Mutating a minibinder against an NlpC/P60 family protein

The binder covers a patch of strands and loops on an NlpC/P60 family protein from Lactobacillus jensenii, where aromatic side chains lie among small polar ones. It is a helical minibinder of 66 residues and meets this surface mainly with its first two helices.

Target sequence: MRINYVAGYGINVWTSYNNPTFTGKRLAHGTTVNVLASATDSKGKTWYKVGTDEWIPAEYAVDANTKQMNATMYVNYVAGYGINVWTSYNNPTFTGKRLTHGSSVTVVASATDSNGKTWYSVGANEWVPAQYLIASNPSSNTSSNTSSNTTQSATSSAAKVVSLASAQLGKAYVWGANGPSAFDCSGLVNYVYSQVGLSLGRTTYVQVNNGTTVSMNNLQPGDLLFWGSASAPYHVGIYVGNGQYIHAATPSQGVIKQSISQYFYPSVAKRVL

Starting binder: QEKLMEDITAAKINFENLLQPFRRDPTEEIVRFIRDLAELVLSDPDVGEALKDYAKEVLEYVPKNQ

In silico complex, binder last:
Amino acid sequence: MRINYVAGYGINVWTSYNNPTFTGKRLAHGTTVNVLASATDSKGKTWYKVGTDEWIPAEYAVDANTKQMNATMYVNYVAGYGINVWTSYNNPTFTGKRLTHGSSVTVVASATDSNGKTWYSVGANEWVPAQYLIASNPSSNTSSNTSSNTTQSATSSAAKVVSLASAQLGKAYVWGANGPSAFDCSGLVNYVYSQVGLSLGRTTYVQVNNGTTVSMNNLQPGDLLFWGSASAPYHVGIYVGNGQYIHAATPSQGVIKQSISQYFYPSVAKRVL
Amino acid sequence: QEKLMEDITAAKINFENLLQPFRRDPTEEIVRFIRDLAELVLSDPDVGEALKDYAKEVLEYVPKNQ
């Protein structure tokens, strides 16, 4: 296993997992260690034995195949929202912590999960999908050419879709309209997604054939929601997170944001980003 | 109470989105969706009488065997 903490710093090594005393020894970030034993303290915290009378909190140890990093990056998600911080890149659990859009973070490691998705570590037991971090401040006009690889295209596409859809709130519903002043349901989708480089088609019948089907329990911002049958959908909307979607609803309502309801429940969801 | 108002609004929006294609071309699939929504509304003890009355009107307007 490898120590994952803060670049240029180290973690304390303790004499035991219960009632620990500092040994005077530290292990630098990126140091490889052998885990000799594991134990759980009285508070439920897991500890690893790394030598005789030498214990570390398990939260500072990651798989040795993780890549050490030291990069300042910026959260690129949705203005006024944050990204979830997860405990790990494999079998992640939500930490309860979020990082707001536009905030800066220090990335200390990267890893690829079993699905090929790239993750960045921002601290001990703190991981975020790499797609939500970019190398330059999204509120800055300054361009920088960095040697670190960025995930700007994937991250900015979802954030841009939600921003573009939100900008259409309050506009009129007009049958056959595809923007910029009025929309029908599929016209809103066509308008928004064309601006992130996707040609999804003009009608719900064509749009439903794009991307991959996702579970209603696995929705992400930028997923499409369809109502009706998968072969003959009668309506479409844009999922924007927190159980909510934006759609050109009806002539009486126009473009609105709604919560998913049992009385208007989608039949299929498509991931196109 | 807020969830109930959201559900009532969602039901009204869904009916409007189904009744437009129904009036244009009443396919068996559209008829089924309209009637299923009306039955769902009528089965809910918590929705108001105005929405239930509307659902009954829809069931009379949209007969099962179109």
């Amino acid at each position: 296993m490898r120590i994952n903490y803060v670049a240029g710093y180290g973690i304390n090594v303790w004499t035991s997992y219960n009632n620990p005393t500092f040994t005077g020894k530290r292990l630098a970030h990126g140091t490889t260690v052998n885990v000799l034993a594991s134990a759980t303290d009285s508070k439920g915290k897991t500890w690893y034995k790394v030598g005789t009378d030498e214990w570390i909190p398990a939260e500072y140890a990651v798989d040795a195949n993780t890549k050490q990093m030291n990069a300042t990056m910026y959260v690129n998600y949705v203005a006024g929202y944050g990204i979830n911080v997860w405990t790990s890149y494999n079998n992640p659990t939500f930490t309860g912590k979020r990082l707001t859009h536009g905030s800066s973070v220090t990335v200390v490691a990267s890893a690829t999960d079993s699905n090929g998705k790239t993750w960045y570590s921002v601290g001990a037991n703190e991981w975020v999908p790499a797609q939500y971090l970019i190398a330059s401040n999204p509120s800055s006009n300054t361009s920088s050419n960095t040697s670190s690889n960025t995930t700007q295209s994937a991250t900015s596409s979802a954030a841009k879709v939600v921003s573009l859809a939100s900008a259409q709130l309050g506009k009129a519903y007009v049958w056959g309209a595809n923007g910029p002043s009025a929309f029908d349901c599929s016209g809103l989708v066509n308008y928004v997604y064309s601006q992130v480089g996707l040609s999804l088609g003009r009608t719900t019948y064509v749009q439903v054939n794009n991307g991959t089907t996702v579970s209603m329990n696995n929705l992400q911002p930028g997923d499409l929601l369809f109502w009706g049958s998968a072969s003959a959908p009668y309506h479409v909307g844009i999922y924007v997170g927190n159980g909510q979607y934006i759609h050109a609803a009806t002539p009486s309502q126009g473009v609105i944001k709604q919560s998913i309801s049992q009385y208007f429940y989608p039949s299929v969801a498509k991931r196109v980003l | 109470q807020e969830k109930l108002m959201e559900d009532i609004t969602a039901a009204k929006i869904n009916f409007e989105n189904l009744l437009q294609p129904f009036r244009r071309d009443p396919t068996e699939e559209i008829v089924r969706f309209i009637r299923d929504l009306a039955e769902l509304v009528l089965s809910d003890p918590d929705v108001g009488e105005a929405l239930k009355d509307y659902a009954k009107e829809v069931l009379e307007y949209v007969p099962k065997n179109q």

Nothing here is measured in an assay; all structures and binding effects are model predictions. Each step mutates the binder in the current lead, initially the starting design. Its mutations carry forward only if the variant becomes the new lead.

1. Glutamate 29 to asparagine and leucine 40 to isoleucine both alter helix 2, where Glu29 hydrogen-bonds to target Ser229 and Leu40 rests against target Tyr263. The variant is predicted to bind far less strongly than the current lead. It has no reliable placement on the target. Asparagine may be too short to reach the serine, or isoleucine may fit the ring poorly.

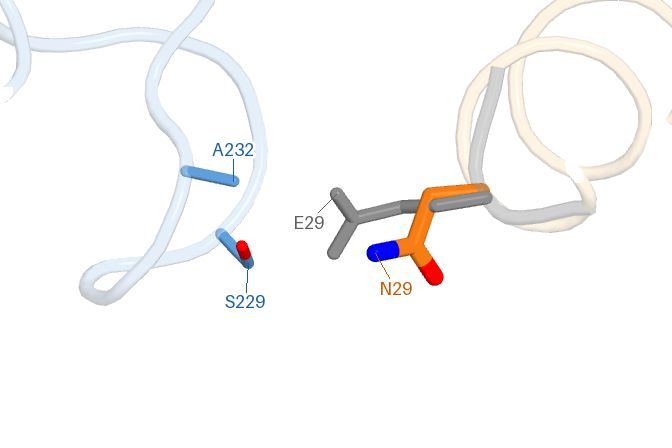
Glutamate 29 to asparagine near target Ser229 and Ala232, with the old side chain gray, the new one orange and target residues blue. Only one of the repeated predictions is pictured each time, with dashes for its possible hydrogen bonds; the text counts only contacts that most of the models share.

2. Glutamate 6 to glutamine and threonine 9 to leucine in helix 1 accompany phenylalanine 33 to isoleucine in helix 2. Glu6 grazes target Ser259, Thr9 has no steady contact, and Phe33 lies against target Gly228 and Tyr234. Predicted binding improves, and this variant becomes the current lead. The binder shifts: Gln6 still grazes Ser259, Leu9 meets target Gln253, Ile33 keeps only Tyr234, and binder Glu16 loses its hydrogen bond to target Ser252. Added nonpolar contact or a more compact side chain beside Tyr234 could explain the gain.

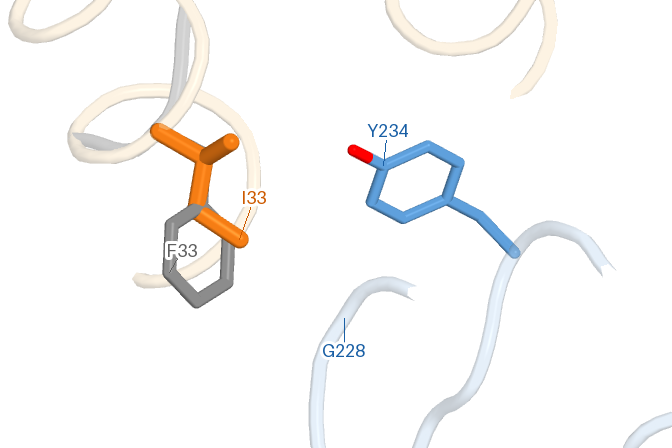
Phenylalanine 33 to isoleucine, with target Gly228 and Tyr234.

3. Isoleucine 33 to arginine, glutamate 39 to glutamine and serine 43 to aspartate all fall in helix 2. Only Ile33 has a steady partner, target Tyr234. Recognition of the target is predicted to be poorer. In the shifted pose, Arg33 meets target Gly228 instead, binder Glu29 loses its bond to target Ser229, and the other new residues make no steady contact. A charged side chain probably covers the tyrosine less well than a hydrophobic one.

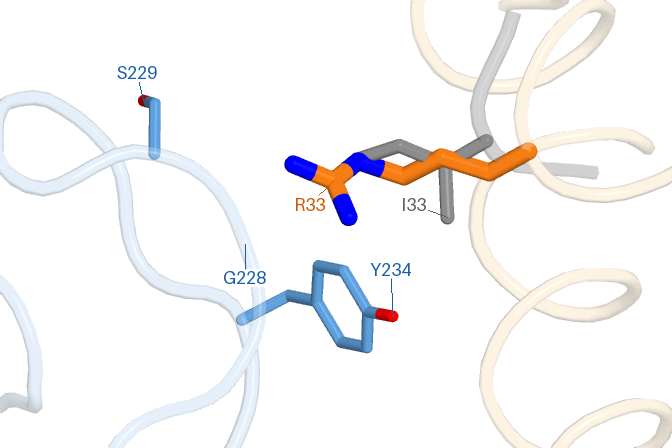
Isoleucine 33 to arginine, with target Gly228, Ser229 and Tyr234.

4. Aspartate 7 to glutamine and isoleucine 13 to tryptophan in helix 1 come with lysine 64 to asparagine in the tail. Asp7 hydrogen-bonds to target Ser261 and touches Tyr263, Ile13 nestles among target Ala249, Thr250, Gln253 and Phe264, and Lys64 has no steady partner. The model expects a much looser binder. No dependable pose emerges, perhaps because tryptophan overfills the space or glutamine misplaces the hydrogen bond.

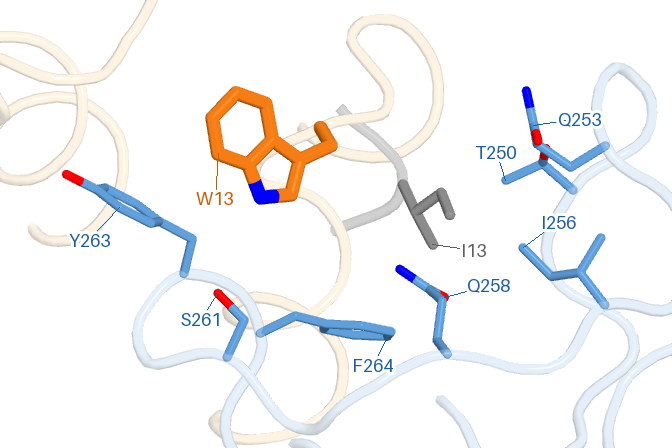
Isoleucine 13 to tryptophan, with target residues including Thr250, Gln253 and Phe264.

5. Alanine 10 to valine and leucine 18 to isoleucine both change helix 1. Ala10 lightly touches target Gln258, Ser261, Tyr263 and Phe264, while Leu18 leans on target Tyr234. Computed binding is far weaker than the current lead's. The binder's position becomes uncertain. Both new side chains branch next to the backbone, which suits helices less well and could crowd a close interface.

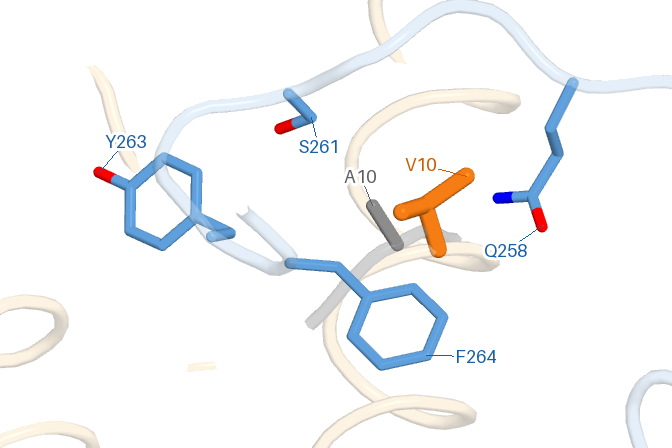
Alanine 10 to valine, with target Gln258, Ser261, Tyr263 and Phe264.

6. Alanine 10 to phenylalanine is paired with valine 47 to tyrosine. Ala10 skims the target around Tyr263 and Phe264, and Val47, in the loop after helix 2, contacts Tyr263. With these mutations, predicted binding declines sharply. The model cannot place the variant with confidence. Together with step 5, this suggests little room at position 10, although Tyr47 could also obstruct the site.

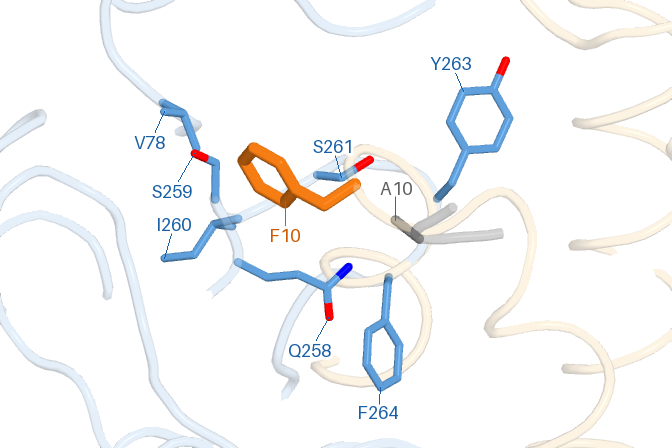
Alanine 10 to phenylalanine, with target residues including Gln258, Tyr263 and Phe264.

7. Glutamate 16 to asparagine, glutamate 39 to arginine and aspartate 46 to serine each remove an acid. Glu16, in helix 1, lies against target Thr250; the others have no steady contact. Predicted recognition is much poorer. No clear binding geometry remains. Asparagine may fall short of Thr250, or the rise in net charge may matter.

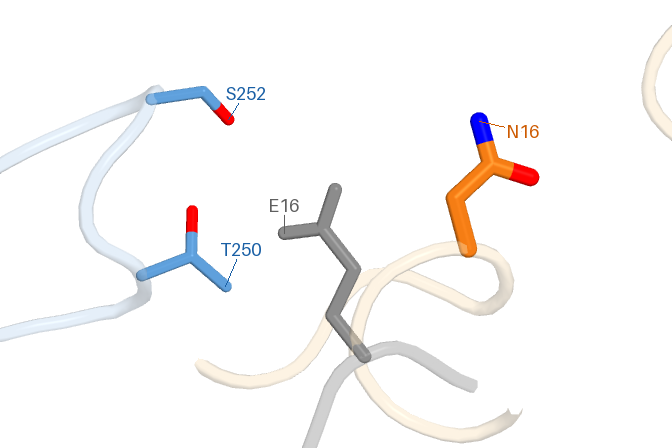
Glutamate 16 to asparagine, with target Thr250 and Ser252.

8. Alanine 11 to leucine in helix 1 joins leucine 37 to alanine in helix 2. Both original residues sit against target Tyr263. This binder is expected to be far looser than the current lead. Its docking is unresolved. Moving bulk between helices plausibly crowds one side of the ring while opening a gap on another.

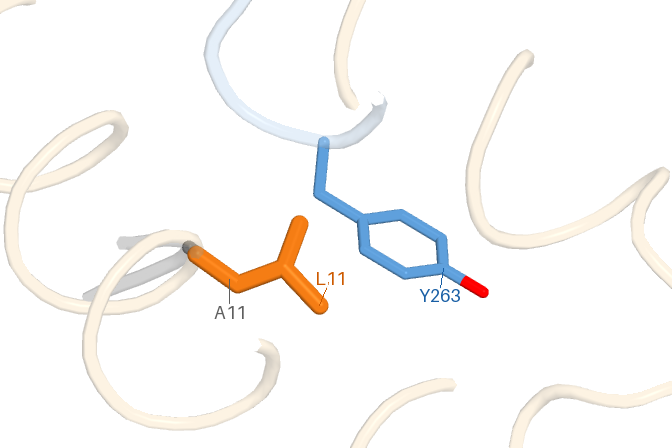
Alanine 11 to leucine, with target Tyr263.

9. Aspartate 7 to glutamate, isoleucine 13 to glutamine and arginine 24 to glutamine all lie in helix 1. Asp7 bonds to target Ser261, Ile13 sits between target Thr250 and Phe264, and Arg24 brushes target Trp175. The variant is modelled as binding much less strongly. There is no trustworthy pose. Glutamate keeps the charge but may overreach, while glutamine 13 brings a polar group where a hydrophobic one fitted.

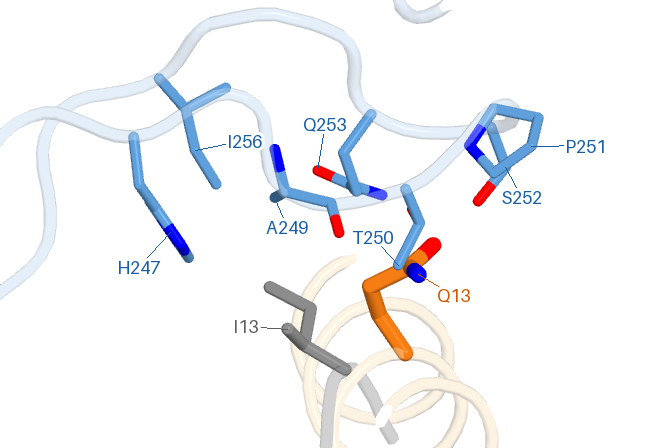
Isoleucine 13 to glutamine, with target residues including Ala249, Thr250 and Gln253.

10. Glutamate 16 to leucine and leucine 40 to alanine replace residues touching target Thr250 and Tyr263, respectively. Predicted binding falls steeply. The variant finds no convincing placement. Leucine may suit the polar loop around Thr250 poorly, and this result, like step 1, is consistent with position 40 needing leucine's shape.

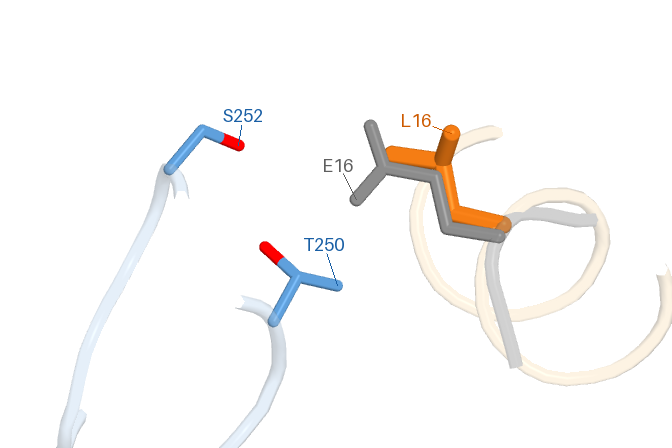
Glutamate 16 to leucine, with target Thr250 and Ser252.

11. Leucine 9 to glutamine and glutamate 29 to alanine change the partners of target Gln253 and Ser229, respectively. Recognition is computed to be far poorer. The bound arrangement is left in doubt. Alanine cannot supply the side-chain hydrogen bond, and glutamine offers less nonpolar surface, so either could contribute.

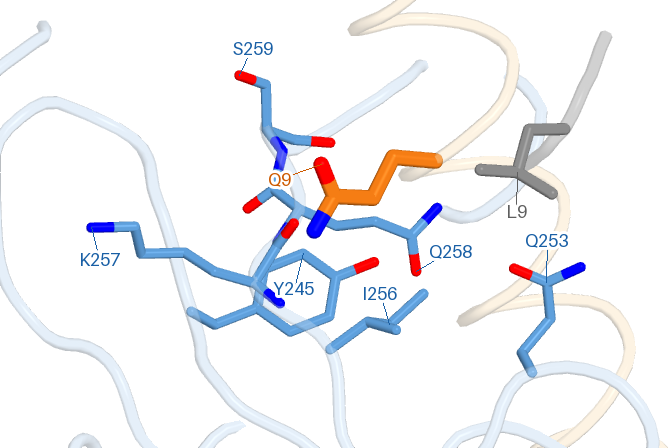
Leucine 9 to glutamine, with target residues including Gln253, Ile256 and Gln258.

12. Glutamine 20 to methionine in helix 1 comes with serine 43 to aspartate in helix 2 and lysine 56 to arginine in helix 3. Only Gln20 has a steady partner, target Trp175. The prediction puts this binder roughly on par with the current lead, which stays. The pose shifts, Met20 just reaches target Tyr173, and binder Glu16 regains its bond to target Ser252. Asp43 and Arg56 make no steady contact. The lost and gained contacts may offset each other.

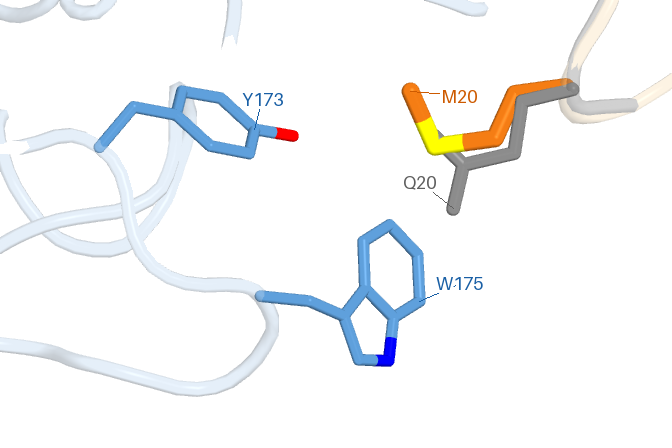
Glutamine 20 to methionine, with target Tyr173 and Trp175.

13. Arginine 32 to tyrosine and valine 41 to leucine in helix 2 accompany asparagine 65 to aspartate in the tail. Only Val41 steadily touches the target, at Tyr263. The variant is predicted to bind far less strongly. In a shifted pose, Leu41 still meets Tyr263, Tyr32 has no steady partner, and Asp65 forms a salt bridge with target Arg26. These contacts do not explain the loss.

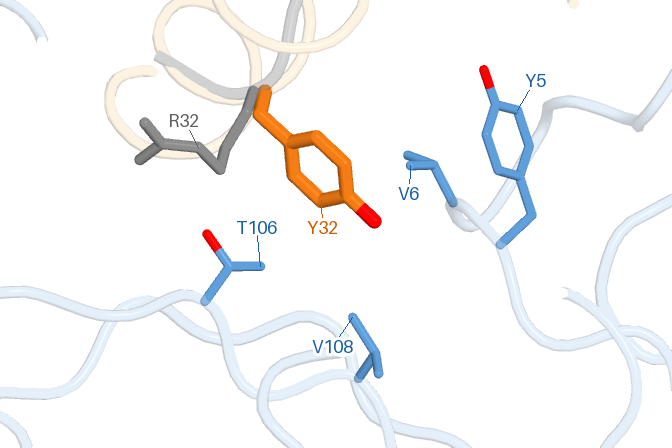
Arginine 32 to tyrosine, with target Tyr5, Val6, Thr106 and Val108.

14. Glutamate 16 to tyrosine, glutamate 29 to histidine and valine 41 to serine replace residues that meet target Thr250, Ser229 and Tyr263, respectively. Expected binding drops greatly. The model settles on no firm pose. Rings may be poor substitutes for flexible glutamates, and serine offers little hydrophobic cover for Tyr263.

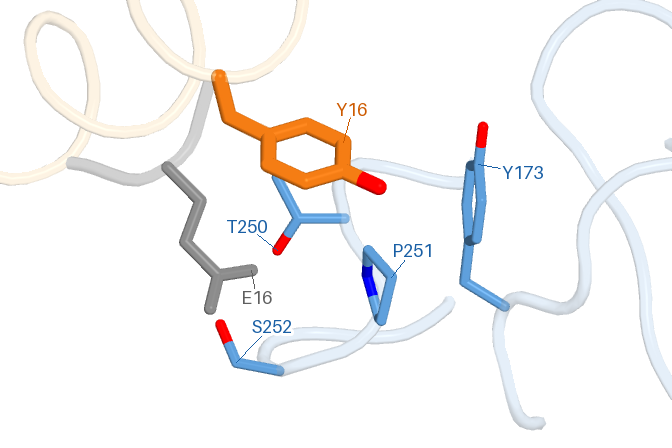
Glutamate 16 to tyrosine, with target Tyr173, Thr250, Pro251 and Ser252.

15. Isoleucine 13 to methionine is combined with isoleucine 30 to alanine. Ile13 occupies its niche beside target Phe264, while Ile30, in helix 2, grazes target Tyr234. Modelled recognition is much poorer. The binder cannot be positioned reliably. Alongside steps 4 and 9, this suggests that isoleucine's shape matters at position 13, though Ala30 could also loosen the binder's own packing.

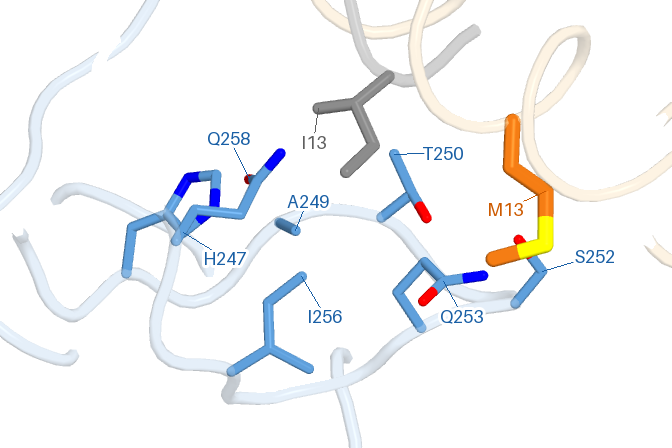
Isoleucine 13 to methionine, with target residues including Ala249, Thr250 and Gln253.

16. Asparagine 14 to arginine and leucine 18 to methionine in helix 1 come with serine 43 to alanine. Asn14 hydrogen-bonds to target Tyr234 and the backbone of Tyr263, and touches Phe264. Leu18 also meets Tyr234, while Ser43 has no steady partner. A far looser binder is predicted. Its pose is indeterminate, possibly because long arginine cannot reproduce the close bridge made by a small amide.

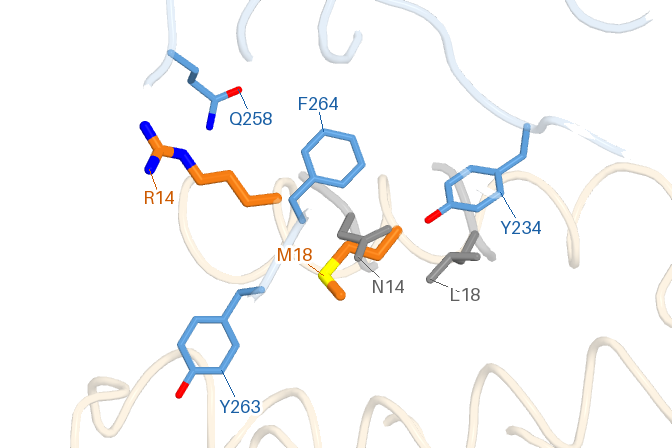
Asparagine 14 to arginine and leucine 18 to methionine, with target Tyr234, Gln258, Tyr263 and Phe264.

17. Proline 21 to alanine in helix 1 is paired with aspartate 46 to glutamate in the loop after helix 2. Pro21 brushes target Tyr234, and Asp46 has no steady contact. The variant is predicted to bind more strongly and becomes the current lead. The pose shifts: Ala21 still brushes Tyr234, binder Ile30 settles against that ring, and Glu46 just reaches target Arg98. Removing proline may relax the helix, and the longer acid may be drawn to the arginine, but neither effect is isolated.

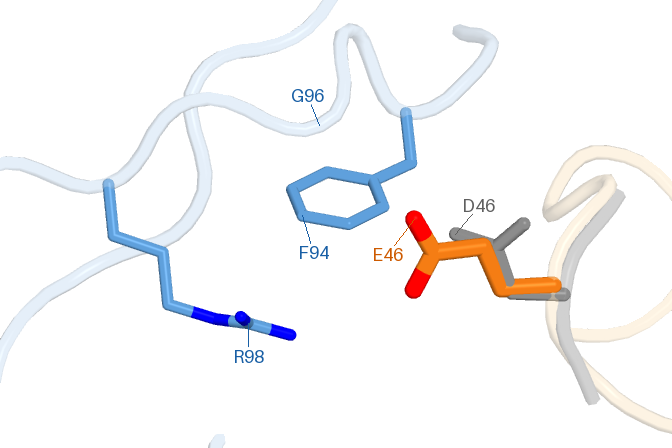
Aspartate 46 to glutamate, with target Phe94, Gly96 and Arg98.

18. Aspartate 7 to proline and glutamate 16 to glutamine in helix 1 accompany aspartate 36 to glutamate in helix 2. Asp7 bonds to target Ser261, Glu16 rests on target Thr250, and Asp36 grazes target Asn115. Predicted binding declines severely. No credible pose is found. Proline removes a hydrogen-bonding side chain and may bend the helix, and the charge lost at position 16 may also matter.

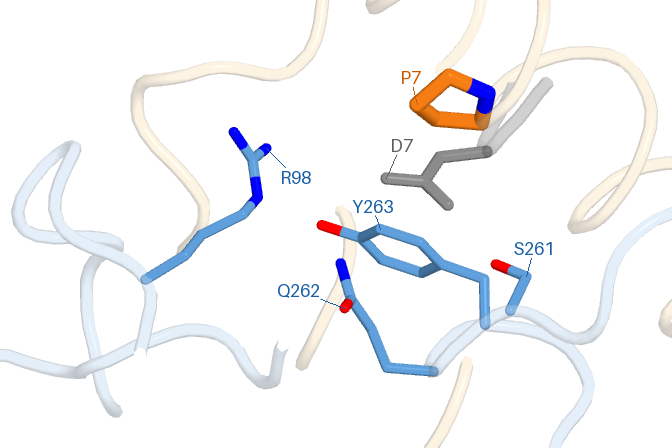
Aspartate 7 to proline, with target Arg98, Ser261, Gln262 and Tyr263.

The best design is the lead from step 17, carrying Gln6, Leu9, Ala21, Ile33 and Glu46. It is predicted to bind far better than the start, with a confidently modelled interface.

Final binder: QEKLMQDILAAKINFENLLQAFRRDPTEEIVRIIRDLAELVLSDPEVGEALKDYAKEVLEYVPKNQ

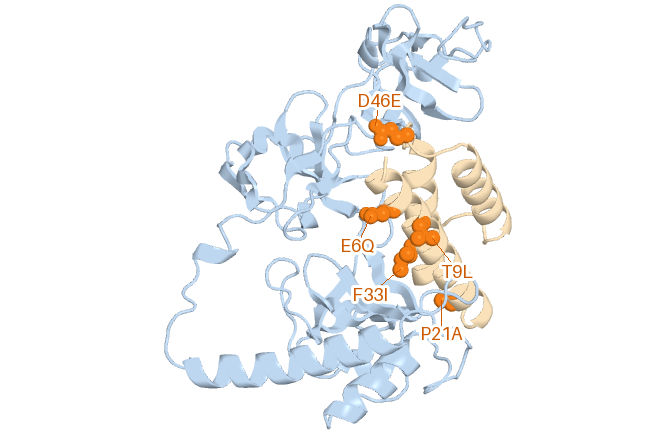
The final complex, with the target pale blue, the binder pale orange and side chains that differ from the start as orange spheres.

The predictions favor a close hydrophobic fit around the target's Tyr263 and Tyr234. Binder Ala11, Leu37, Leu40 and Val41 surround Tyr263, while Leu18, Ile30 and Ile33 cover Tyr234. Binder Ile13 fills the niche beside target Phe264, and neighboring position 10 appears to need a small side chain.

Polar groups of suitable reach complete the interface. Binder Asn14 bridges target Tyr234 and the Tyr263 backbone, and binder Asp7 and Glu29 bond to target Ser261 and Ser229. Binder Asn17 and Asp44, never mutated here, bond to target His235 and Tyr263, respectively.

Because the mutations come in groups, individual preferences remain inferences. With that caution, the predictions favor keeping Asp7, Ile13, Asn14, Glu16 and Glu29, and seeking gains at the rim, as at positions 9, 21, 33 and 46. They argue against extra bulk at positions 10 and 11, arginine at 33, and trimming the hydrophobic side chains around target Tyr263.